Our target is an ester cyclase from Actinomycetota.

Target sequence: MEAVTADDPRVLVRRLHAEAMGARDLDLLDRYFAPDFVSHNRPPELPPGLAGVKAFFQLFRDALPDVDVTVDQLLCEGEWVAVATTTRGTHTGAPLLGIPATGRRVEITGVDMIRVCDGRIVEHRGLTDTVGLLHQLS

Starting binder, a 93-residue minibinder: GSRRRGLLAVFVPGEADAREIPLEELRRFLREHEGEIRALLAELPANMRAKISLEEDGDADIVIIVPDDASEEERERAREIMRRIIELAKRAQ

Structure prediction before any mutation:
């Protein structure tokens, strides 16, 4: 059994997912992202950078009050971490994809590529299965 | 053999106490000792959160999340409980 530092990319990414879904103050995310963080595949309605990440998490927290995220797989190559997640919840809150609460249980998969430099997240590319989500809500 | 690693971690604001273990070893530990692990996690102060992740084809971890307002005594309690889980894992080998 081997100790790893808090700056290890795998530790940082798992911590991000644990805190983002359970964090009561998304401003805690400031500790993990570089000031010039860039996301390449952000939804156009969301702000750039970390503000967009926070807005994205808030959308799911507002729509799915019981939201839970599992990390299914995490792979690391150099500075890059690839993470596959499943997000589960019941659509009882705010509108999701413009659809008012449906009462349906949803299961949303996503894949993200995250680059970590000097213990901070600097870059992101990723996709969330929004087509699959839309079908589950229809 | 897989180079994939399982994670045992206590996340304290601003730092982490984290250890890696071969993924298949952590998966086996979780399957065989789930009740004992949950009993240890139940000793955590009420303001802590604990997560166990075990997916059939995915990663595995045991994580304790310590809130910002936890006292130093509460933080140390979380670390002690993780140490006891680690000791259990060592004996289960």
């Amino acid at each position: 059994m081997e100790a790893v530092t808090a700056d290890d990319p795998r530790v940082l990414v798992r911590r991000l997912h644990a805190e983002a879904m359970g964090a009561r103050d998304l401003d805690l995310l400031d500790r993990y992202f570089a000031p010039d963080f860039v996301s390449h595949n952000r939804p156009p309605e969301l702000p750039p950078g970390l503000a967009g990440v926070k807005a994205f998490f808030q959308l799911f927290r507002d729509a799915l009050p019981d939201v839970d995220v599992t990390v299914d797989q995490l792979l690391c190559e150099g500075e890059w971490v690839a993470v596959a997640t499943t997000t589960r919840g019941t659509h009882t809150g705010a509108p999701l994809l413009g659809i008012p609460a449906t009462g349906r249980r949803v299961e949303i998969t996503g894949v993200d590529m995250i680059r970590v430099c000097d213990g901070r997240i600097v870059e992101h590319r990723g996709l969330t299965d929004t087509v699959g989500l839309l079908h589950q809500l229809s | 053999g897989s180079r994939r690693r399982g994670l045992l971690a206590v996340f304290v604001p601003g730092e982490a106490d984290a250890r890696e273990i071969p993924l298949e070893e952590l998966r086996r530990f979780l399957r065989e000792h789930e009740g004992e692990i949950r009993a240890l996690l139940a000793e955590l102060p009420a303001n802590m959160r604990a997560k166990i992740s075990l997916e059939e084809d995915g990663d595995a971890d045991i994580v304790i999340i310590v809130p910002d307002d936890a006292s130093e005594e509460e933080r140390e309690r979380a670390r002690e409980i993780m140490r006891r889980i680690i000791e259990l894992a060592k004996r289960a080998q």

Everything you see here, structures and binding changes alike, is computed: a structure prediction model judges each variant's interface, and nothing has been measured.

## Trial 1: P13→K and G58→E

We begin with two loop mutations in the binder. P13→K swaps a rigid, apolar residue for a positive one, and G58→E puts an acid where there was no side chain. The model has no trustworthy placement for the starting binder, so we can't say what either old residue touches.

Predicted affinity after P13→K and G58→E stands below that of the starting design, which we keep. The pair finds no reliable pose either, so the contacts offer no explanation.

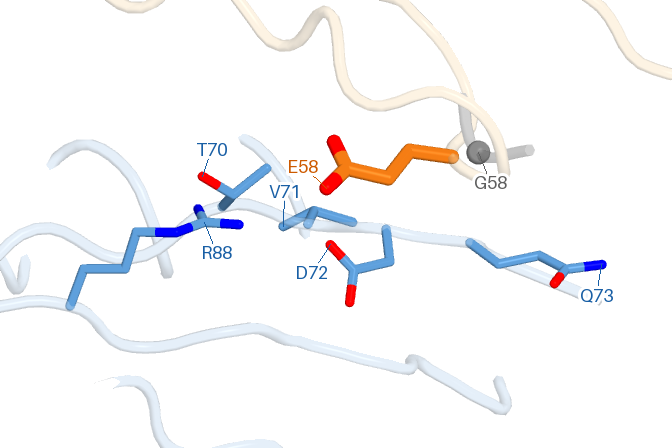
Close-up of G58→E in the binder, old side chain gray and new one orange, with target residues T70, V71, D72, Q73 and R88 in blue. Dashes in these pictures mark polar contacts in a single prediction; the text counts only contacts that most of the models share.

## Trial 2: R4→Y and A18→I

Back to the starting design. R4→Y, in a loop near the binder's front end, trades a positive charge for an aromatic ring. A18→I, in strand 2, adds apolar bulk. The old contacts are still unknown.

With both mutations in place, binding to the target is predicted to be weaker than for the best design so far, so the start stays. Again there is no dependable pose, and no contact to blame.

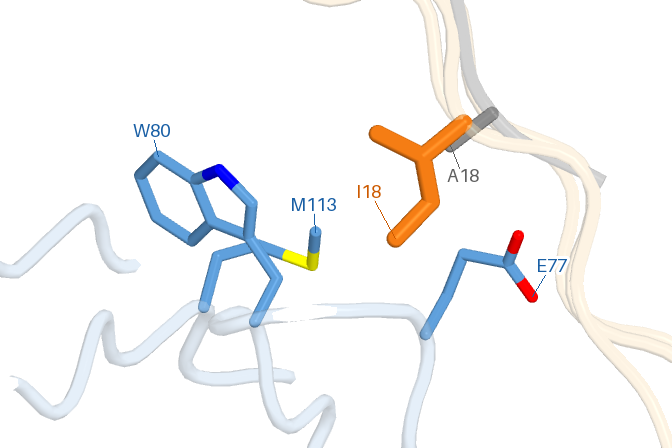
Close-up of A18→I, the old binder laid onto the new pose, with target residues E77, W80 and M113.

## Trial 3: L7→M and I86→L

These are gentle swaps, apolar for apolar: L7→M in strand 1 and I86→L in helix 2. Neither old residue has a contact we can read yet.

Computed scoring of L7→M with I86→L places it below the best design so far, and the start is kept. The interface remains unresolved, so the reason does too.

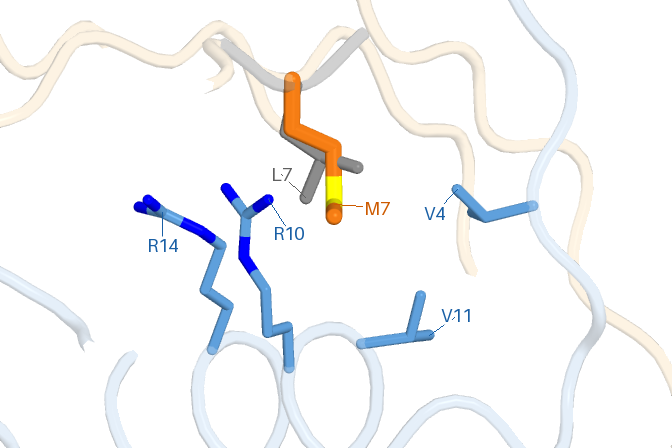
Close-up of L7→M, with target residues V4, R10, V11 and R14.

## Trial 4: D61→K and D68→H

Now two binder acids go. D61→K, in strand 4, reverses a charge, and D68→H, in a loop, removes one. What the two aspartates touch is unresolved.

With D61→K and D68→H, the predicted affinity of the binder for the target falls, and the start stays on. No pose is reliable here, so hold the question of charge at 61 for later.

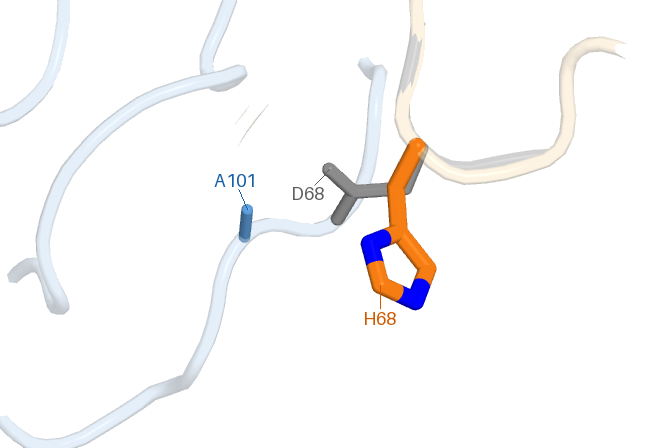
Close-up of D68→H, the old binder laid onto the new pose, with target residue A101.

## Trial 5: D61→E and I65→V

Position 61 again, but this time the acid is kept and lengthened: D61→E. Alongside it, I65→V trims an apolar residue in the same strand. There are still no old contacts to compare.

Predicted affinity after D61→E and I65→V stands above that of the starting design, so this pair becomes the best design so far. Now we have an interface to read. The binder's E61 forms a salt bridge with the target's R14, and V65 packs against A18 and E19. Opposite charges probably help at 61, though the two mutations can't be separated.

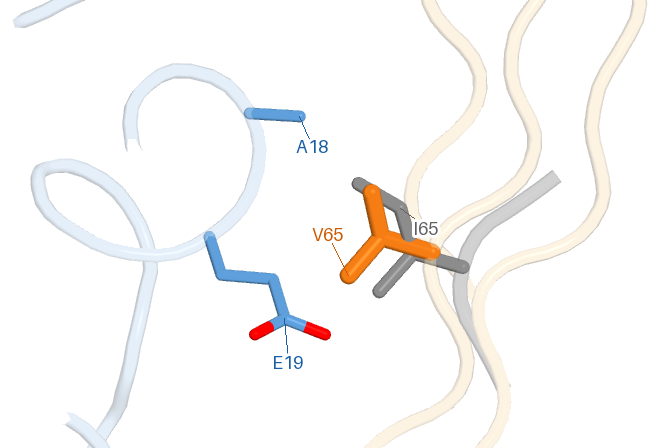
Close-up of I65→V, with target residues A18 and E19.

## Trial 6: L7→W and K51→Y

L7, in strand 1, packs on the target's R14. K51, in strand 3, makes a salt bridge with the target's D68, and its side chain hydrogen-bonds to the backbone of V69. The mutations are L7→W and K51→Y, two large aromatics.

With them in place, binding is predicted to be far weaker than for the best design so far, which we keep. The reliable pose disappears. Tyrosine can't replace lysine's positive charge beside D68, a likely part of the loss, but L7→W may share the blame.

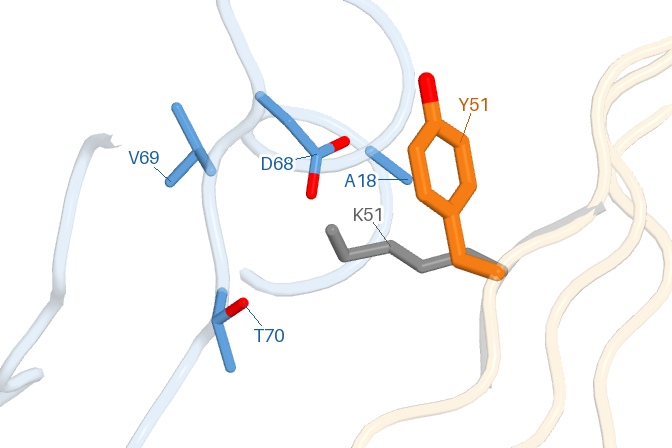
Close-up of K51→Y, the variant laid onto the earlier design's pose, with target residues A18, D68, V69 and T70.

## Trial 7: S53→N and V63→L

S53, in strand 3, has no lasting contact with the target. V63, in strand 4, only grazes the target's A18. The mutations are S53→N and V63→L.

Computed scoring of the pair places it above the best design so far, and it is carried forward. N53 now packs on T70, and its side chain hydrogen-bonds to the backbone of V71. L63 still only grazes A18. Asparagine's larger polar side chain may be what helps, even though L8 loses its packing on M1 and E55 its salt bridge with R88.

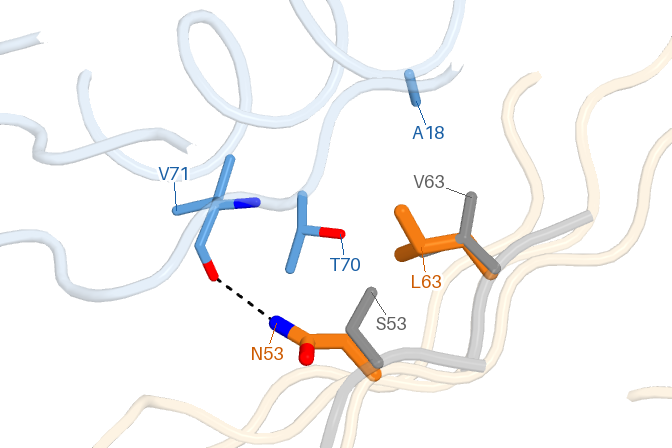
Close-up of S53→N and V63→L, with target residues A18, T70 and V71.

## Trial 8: E20→L and E61→Y

E20, in strand 2, is a busy residue. It pairs backbone to backbone with the target's E2, packs on V4 and forms a salt bridge with R10, but its negative charge also sits close to that of E2. E61 holds its salt bridge with R14. The mutations are E20→L and E61→Y.

With E20→L and E61→Y, the predicted affinity falls sharply, and the best design so far stays. The pose is lost. Both mutations remove an acid that faces a target arginine, which may be the cause, but we can't say which one matters more.

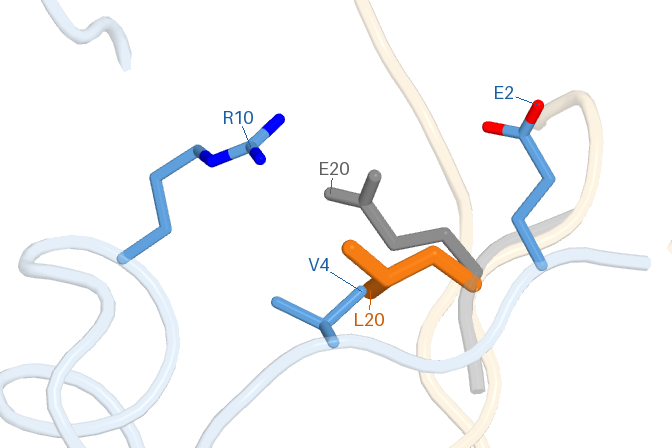
Close-up of E20→L, the variant laid onto the earlier design's pose, with target residues E2, V4 and R10.

## Trial 9: G58→I

Here is a single mutation, so whatever happens belongs to it. G58, in a loop, just brushes the target's D72. G58→I gives it a sizable apolar side chain.

Predicted affinity after G58→I stands above that of the best design so far, and it becomes the new one. I58 packs on T70 and D72, so added bulk probably fills space that glycine leaves empty. There are costs: N53 loses its hydrogen bond to V71, and D59 its packing on R14.

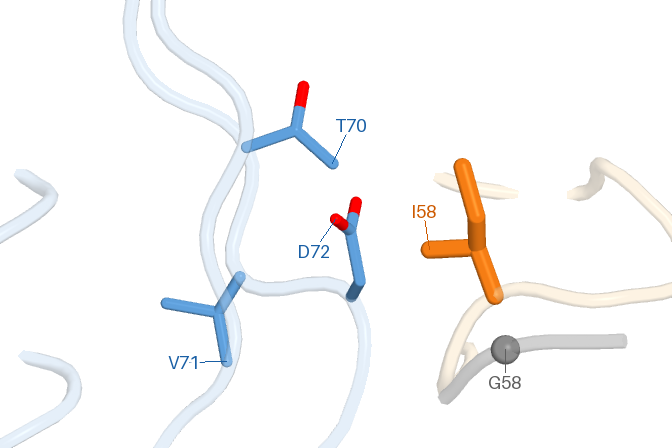
Close-up of G58→I, with target residues T70, V71 and D72.

## Trial 10: I21→M and L23→Q

I21, in strand 2, lightly touches the target's M1. L23, in helix 1, has no lasting target contact. The mutations are I21→M and L23→Q.

With both in place, predicted binding is about the same as for the best design so far, which is retained. M21 does pack on M1, while Q23 still touches nothing. E20's charge again sits close to E2's, which may offset the gain.

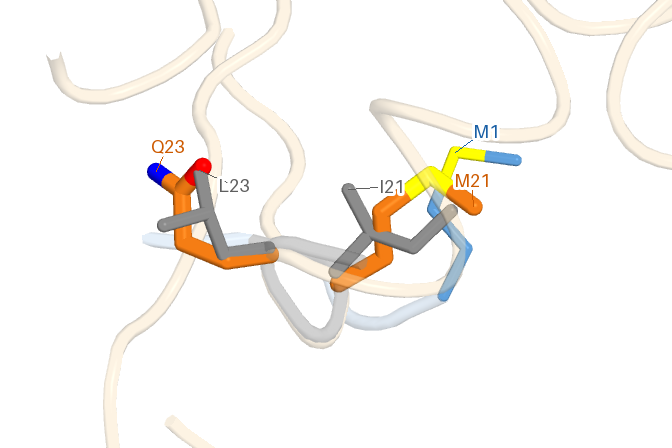
Close-up of I21→M and L23→Q, with target residue M1.

## Trial 11: R75→I

Another single mutation. R75 lies in helix 2 with no lasting target contact, and R75→I replaces its charge with an apolar side chain.

Computed scoring of R75→I places it below the best design so far, so R75 stays. I75 doesn't touch the target either. V65 loses its packing on A18, but whether that accounts for the drop is unclear.

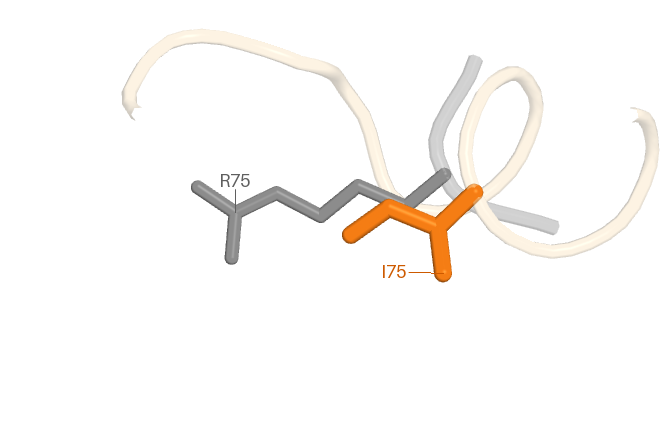
Close-up of R75→I in the binder, where no target residue is close enough to be drawn.

## Trial 12: M48→V and R75→I

R75→I returns, now with M48→V in a loop. Neither old residue has a lasting contact with the target.

With the pair, the predicted affinity stays where it was, and the best design so far is kept. V65 loses A18 here too, so that loss alone doesn't explain trial 11. M48→V may offset the harm of R75→I, but the contacts don't show how.

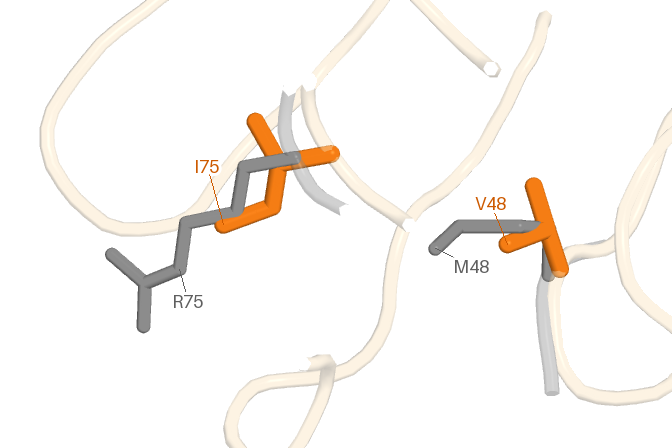
Close-up of M48→V and R75→I, where no target residue is close enough to be drawn.

## Trial 13: R49→K and E61→P

R49, in strand 3, packs on the target's G22, and its side chain hydrogen-bonds to that residue's backbone. E61 has its salt bridge with R14. R49→K keeps the positive charge; E61→P does away with the negative one.

Predicted affinity after R49→K and E61→P stands far below that of the best design so far, which we keep. The pose is gone. Proline can't form the salt bridge with R14, and that probably hurts, though R49→K may contribute.

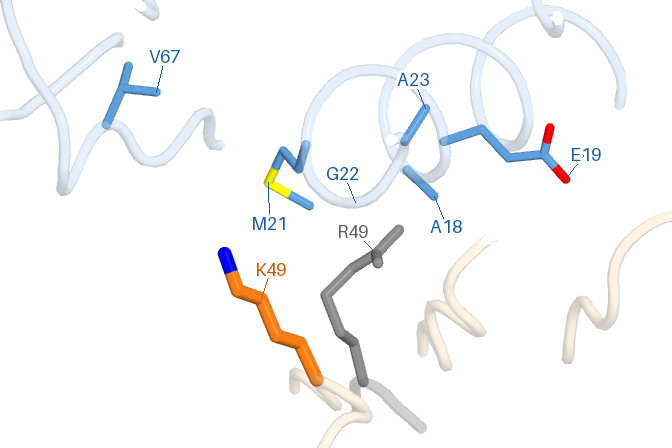
Close-up of R49→K, with target residues A18, E19, M21, G22, A23 and V67.

## Trial 14: E15→I and L63→A

E15, in strand 2, hydrogen-bonds through its backbone to the target's R15. L63, in strand 4, grazes A18. The mutations are E15→I and L63→A.

With these in place, binding is predicted to be far weaker than for the best design so far, and neither is kept. No reliable pose survives. Losing an acid near a target arginine may matter, but the pair leaves that open.

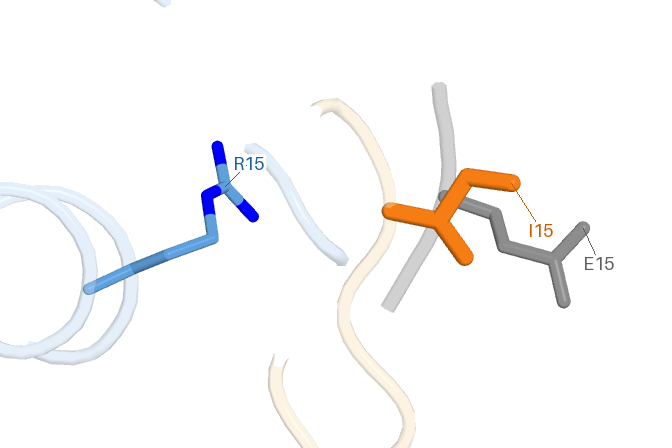
Close-up of E15→I, with target residue R15.

## Trial 15: R49→I and A89→G

Back to R49 and its contacts with G22, this time with R49→I, which removes the charge altogether. Its partner is A89→G in helix 2, where A89 lightly touches M1.

Computed scoring of the pair places it far below the best design so far, which stays. I49 only grazes G22, and G89 has no lasting contact. Isoleucine's side chain can't hydrogen-bond, a likely reason for some of the loss. L8 regains its packing on M1, evidently not enough to compensate.

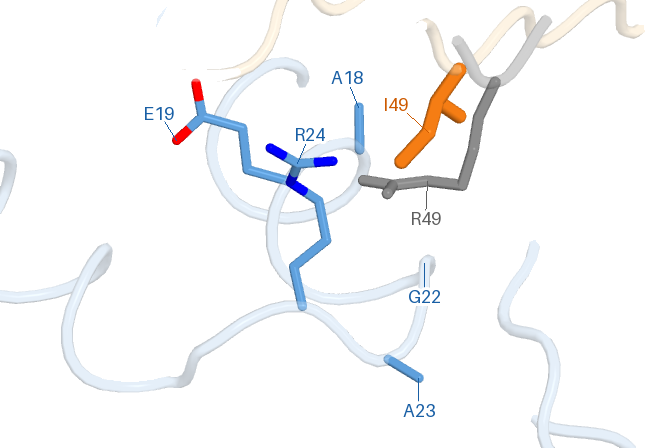
Close-up of R49→I, with target residues A18, E19, G22, A23 and R24.

## Trial 16: D17→E, L23→Q and M48→V

Three mutations, in strand 2, helix 1 and a loop. None of the old residues has a lasting target contact.

With all three, the predicted affinity stays where it was, so the best design so far is unchanged. The new residues don't reach the target either, which fits the flat result. V65 does lose A18 once more.

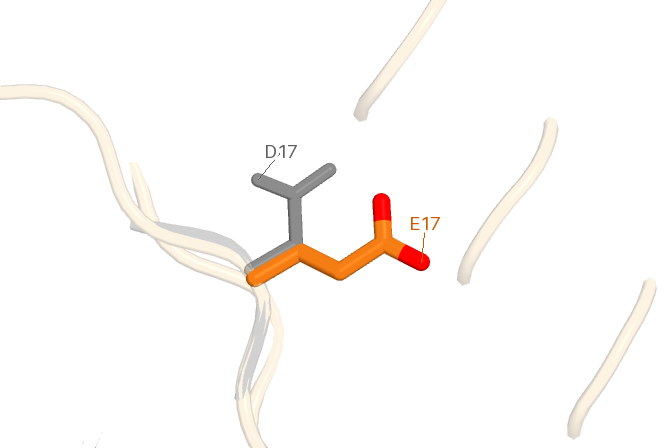
Close-up of D17→E, where no target residue is close enough to be drawn.

## Trial 17: A16→L

A16, in strand 2, packs on the target's A6. The single mutation A16→L enlarges it.

Predicted affinity after A16→L stands far below that of the best design so far, and A16 stays. Yet L16 touches more: T5, A6 and V11. Meanwhile F11 and A18 both lose their packing on V11. The larger side chain probably crowds its neighbors out, so more contact at one residue isn't a better interface.

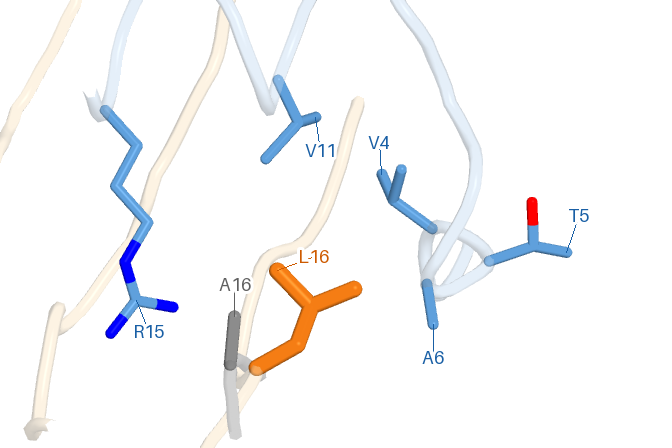
Close-up of A16→L, with target residues V4, T5, A6, V11 and R15.

## Trial 18: I21→M and I62→L

I21→M comes back, now with I62→L in strand 4. I21 lightly touches M1, and I62 has no lasting target contact.

With this pair in place, binding is predicted to be stronger than for the best design so far, and both mutations are carried forward. M21 packs on M1, as it did in trial 10, and K90 now joins it there. Methionine's long apolar side chain suits that contact, but trial 10 came out level, so I62→L may matter too.

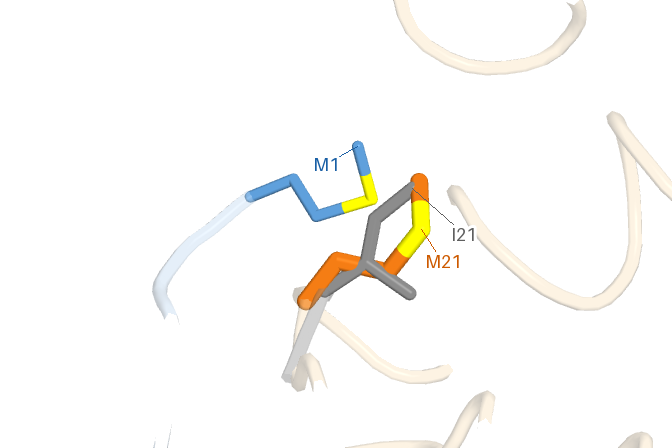
Close-up of I21→M, with target residue M1.

## Trial 19: R3→E, E20→M and L23→Q

R3, in a loop, and L23 have no lasting target contact. E20 pairs with E2 through the backbone, packs on V4 and bridges to R10. The mutations are R3→E, E20→M and L23→Q.

Computed scoring of the three together places them above the best design so far, and they are kept. M20 holds the backbone pairing with E2 and packs on V4 and R10, without the salt bridge. Removing an acid near E2 may help. R19 loses its packing on E2, and I86 its packing on M1. R3→E could also contribute; the trial doesn't separate them.

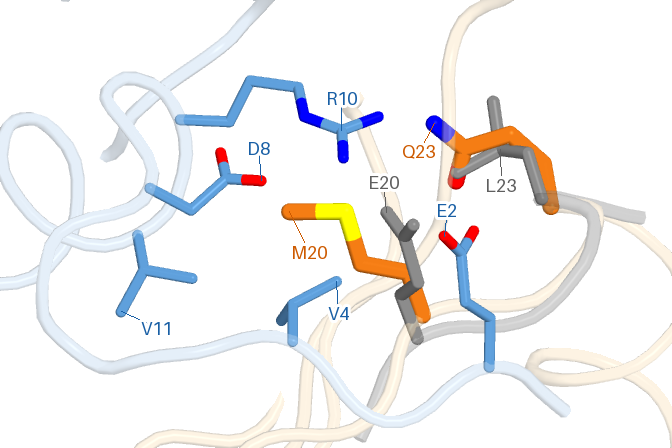
Close-up of E20→M and L23→Q, with target residues E2, V4, D8, R10 and V11.

## The overall best

The design from trial 19 is the best overall, with predicted affinity far above that of the start and an interface the model now places with confidence.

Final binder: GSERRGLLAVFVPGEADARMMPQEELRRFLREHEGEIRALLAELPANMRAKINLEEDIDAELLIVVPDDASEEERERAREIMRRIIELAKRAQ

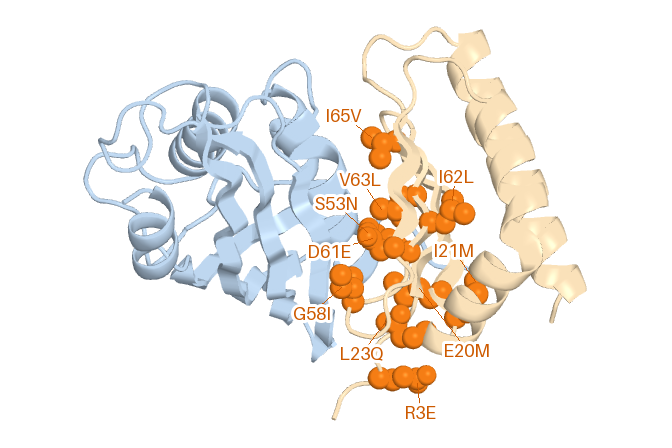
The whole final complex, target pale blue and binder pale orange, with the side chains that differ from the start shown as orange spheres.

## What this target wants from a binder

The predictions favor charges that answer the target's own. Position 61 wants an acid facing R14: glutamate arrives with a gain, while lysine, tyrosine and proline all appear in losing pairs. Position 51 favors lysine, opposite the target's D68. At 49, keep arginine; lysine and isoleucine both come with large predicted losses, though never alone.

Around the target's M1 and V4, the predictions lean toward flexible apolar side chains, with methionine at 21 and 20. That advice is softer, because those mutations always had company.

Size depends on the place. Position 58 rewards isoleucine, which packs on T70 and D72, while position 16 needs to stay small, as alanine. Those two lessons rest on single mutations, so they are the clearest here. Finally, don't ignore residues that never touch the target: R75→I alone is predicted to cost affinity, and the contacts don't tell us why.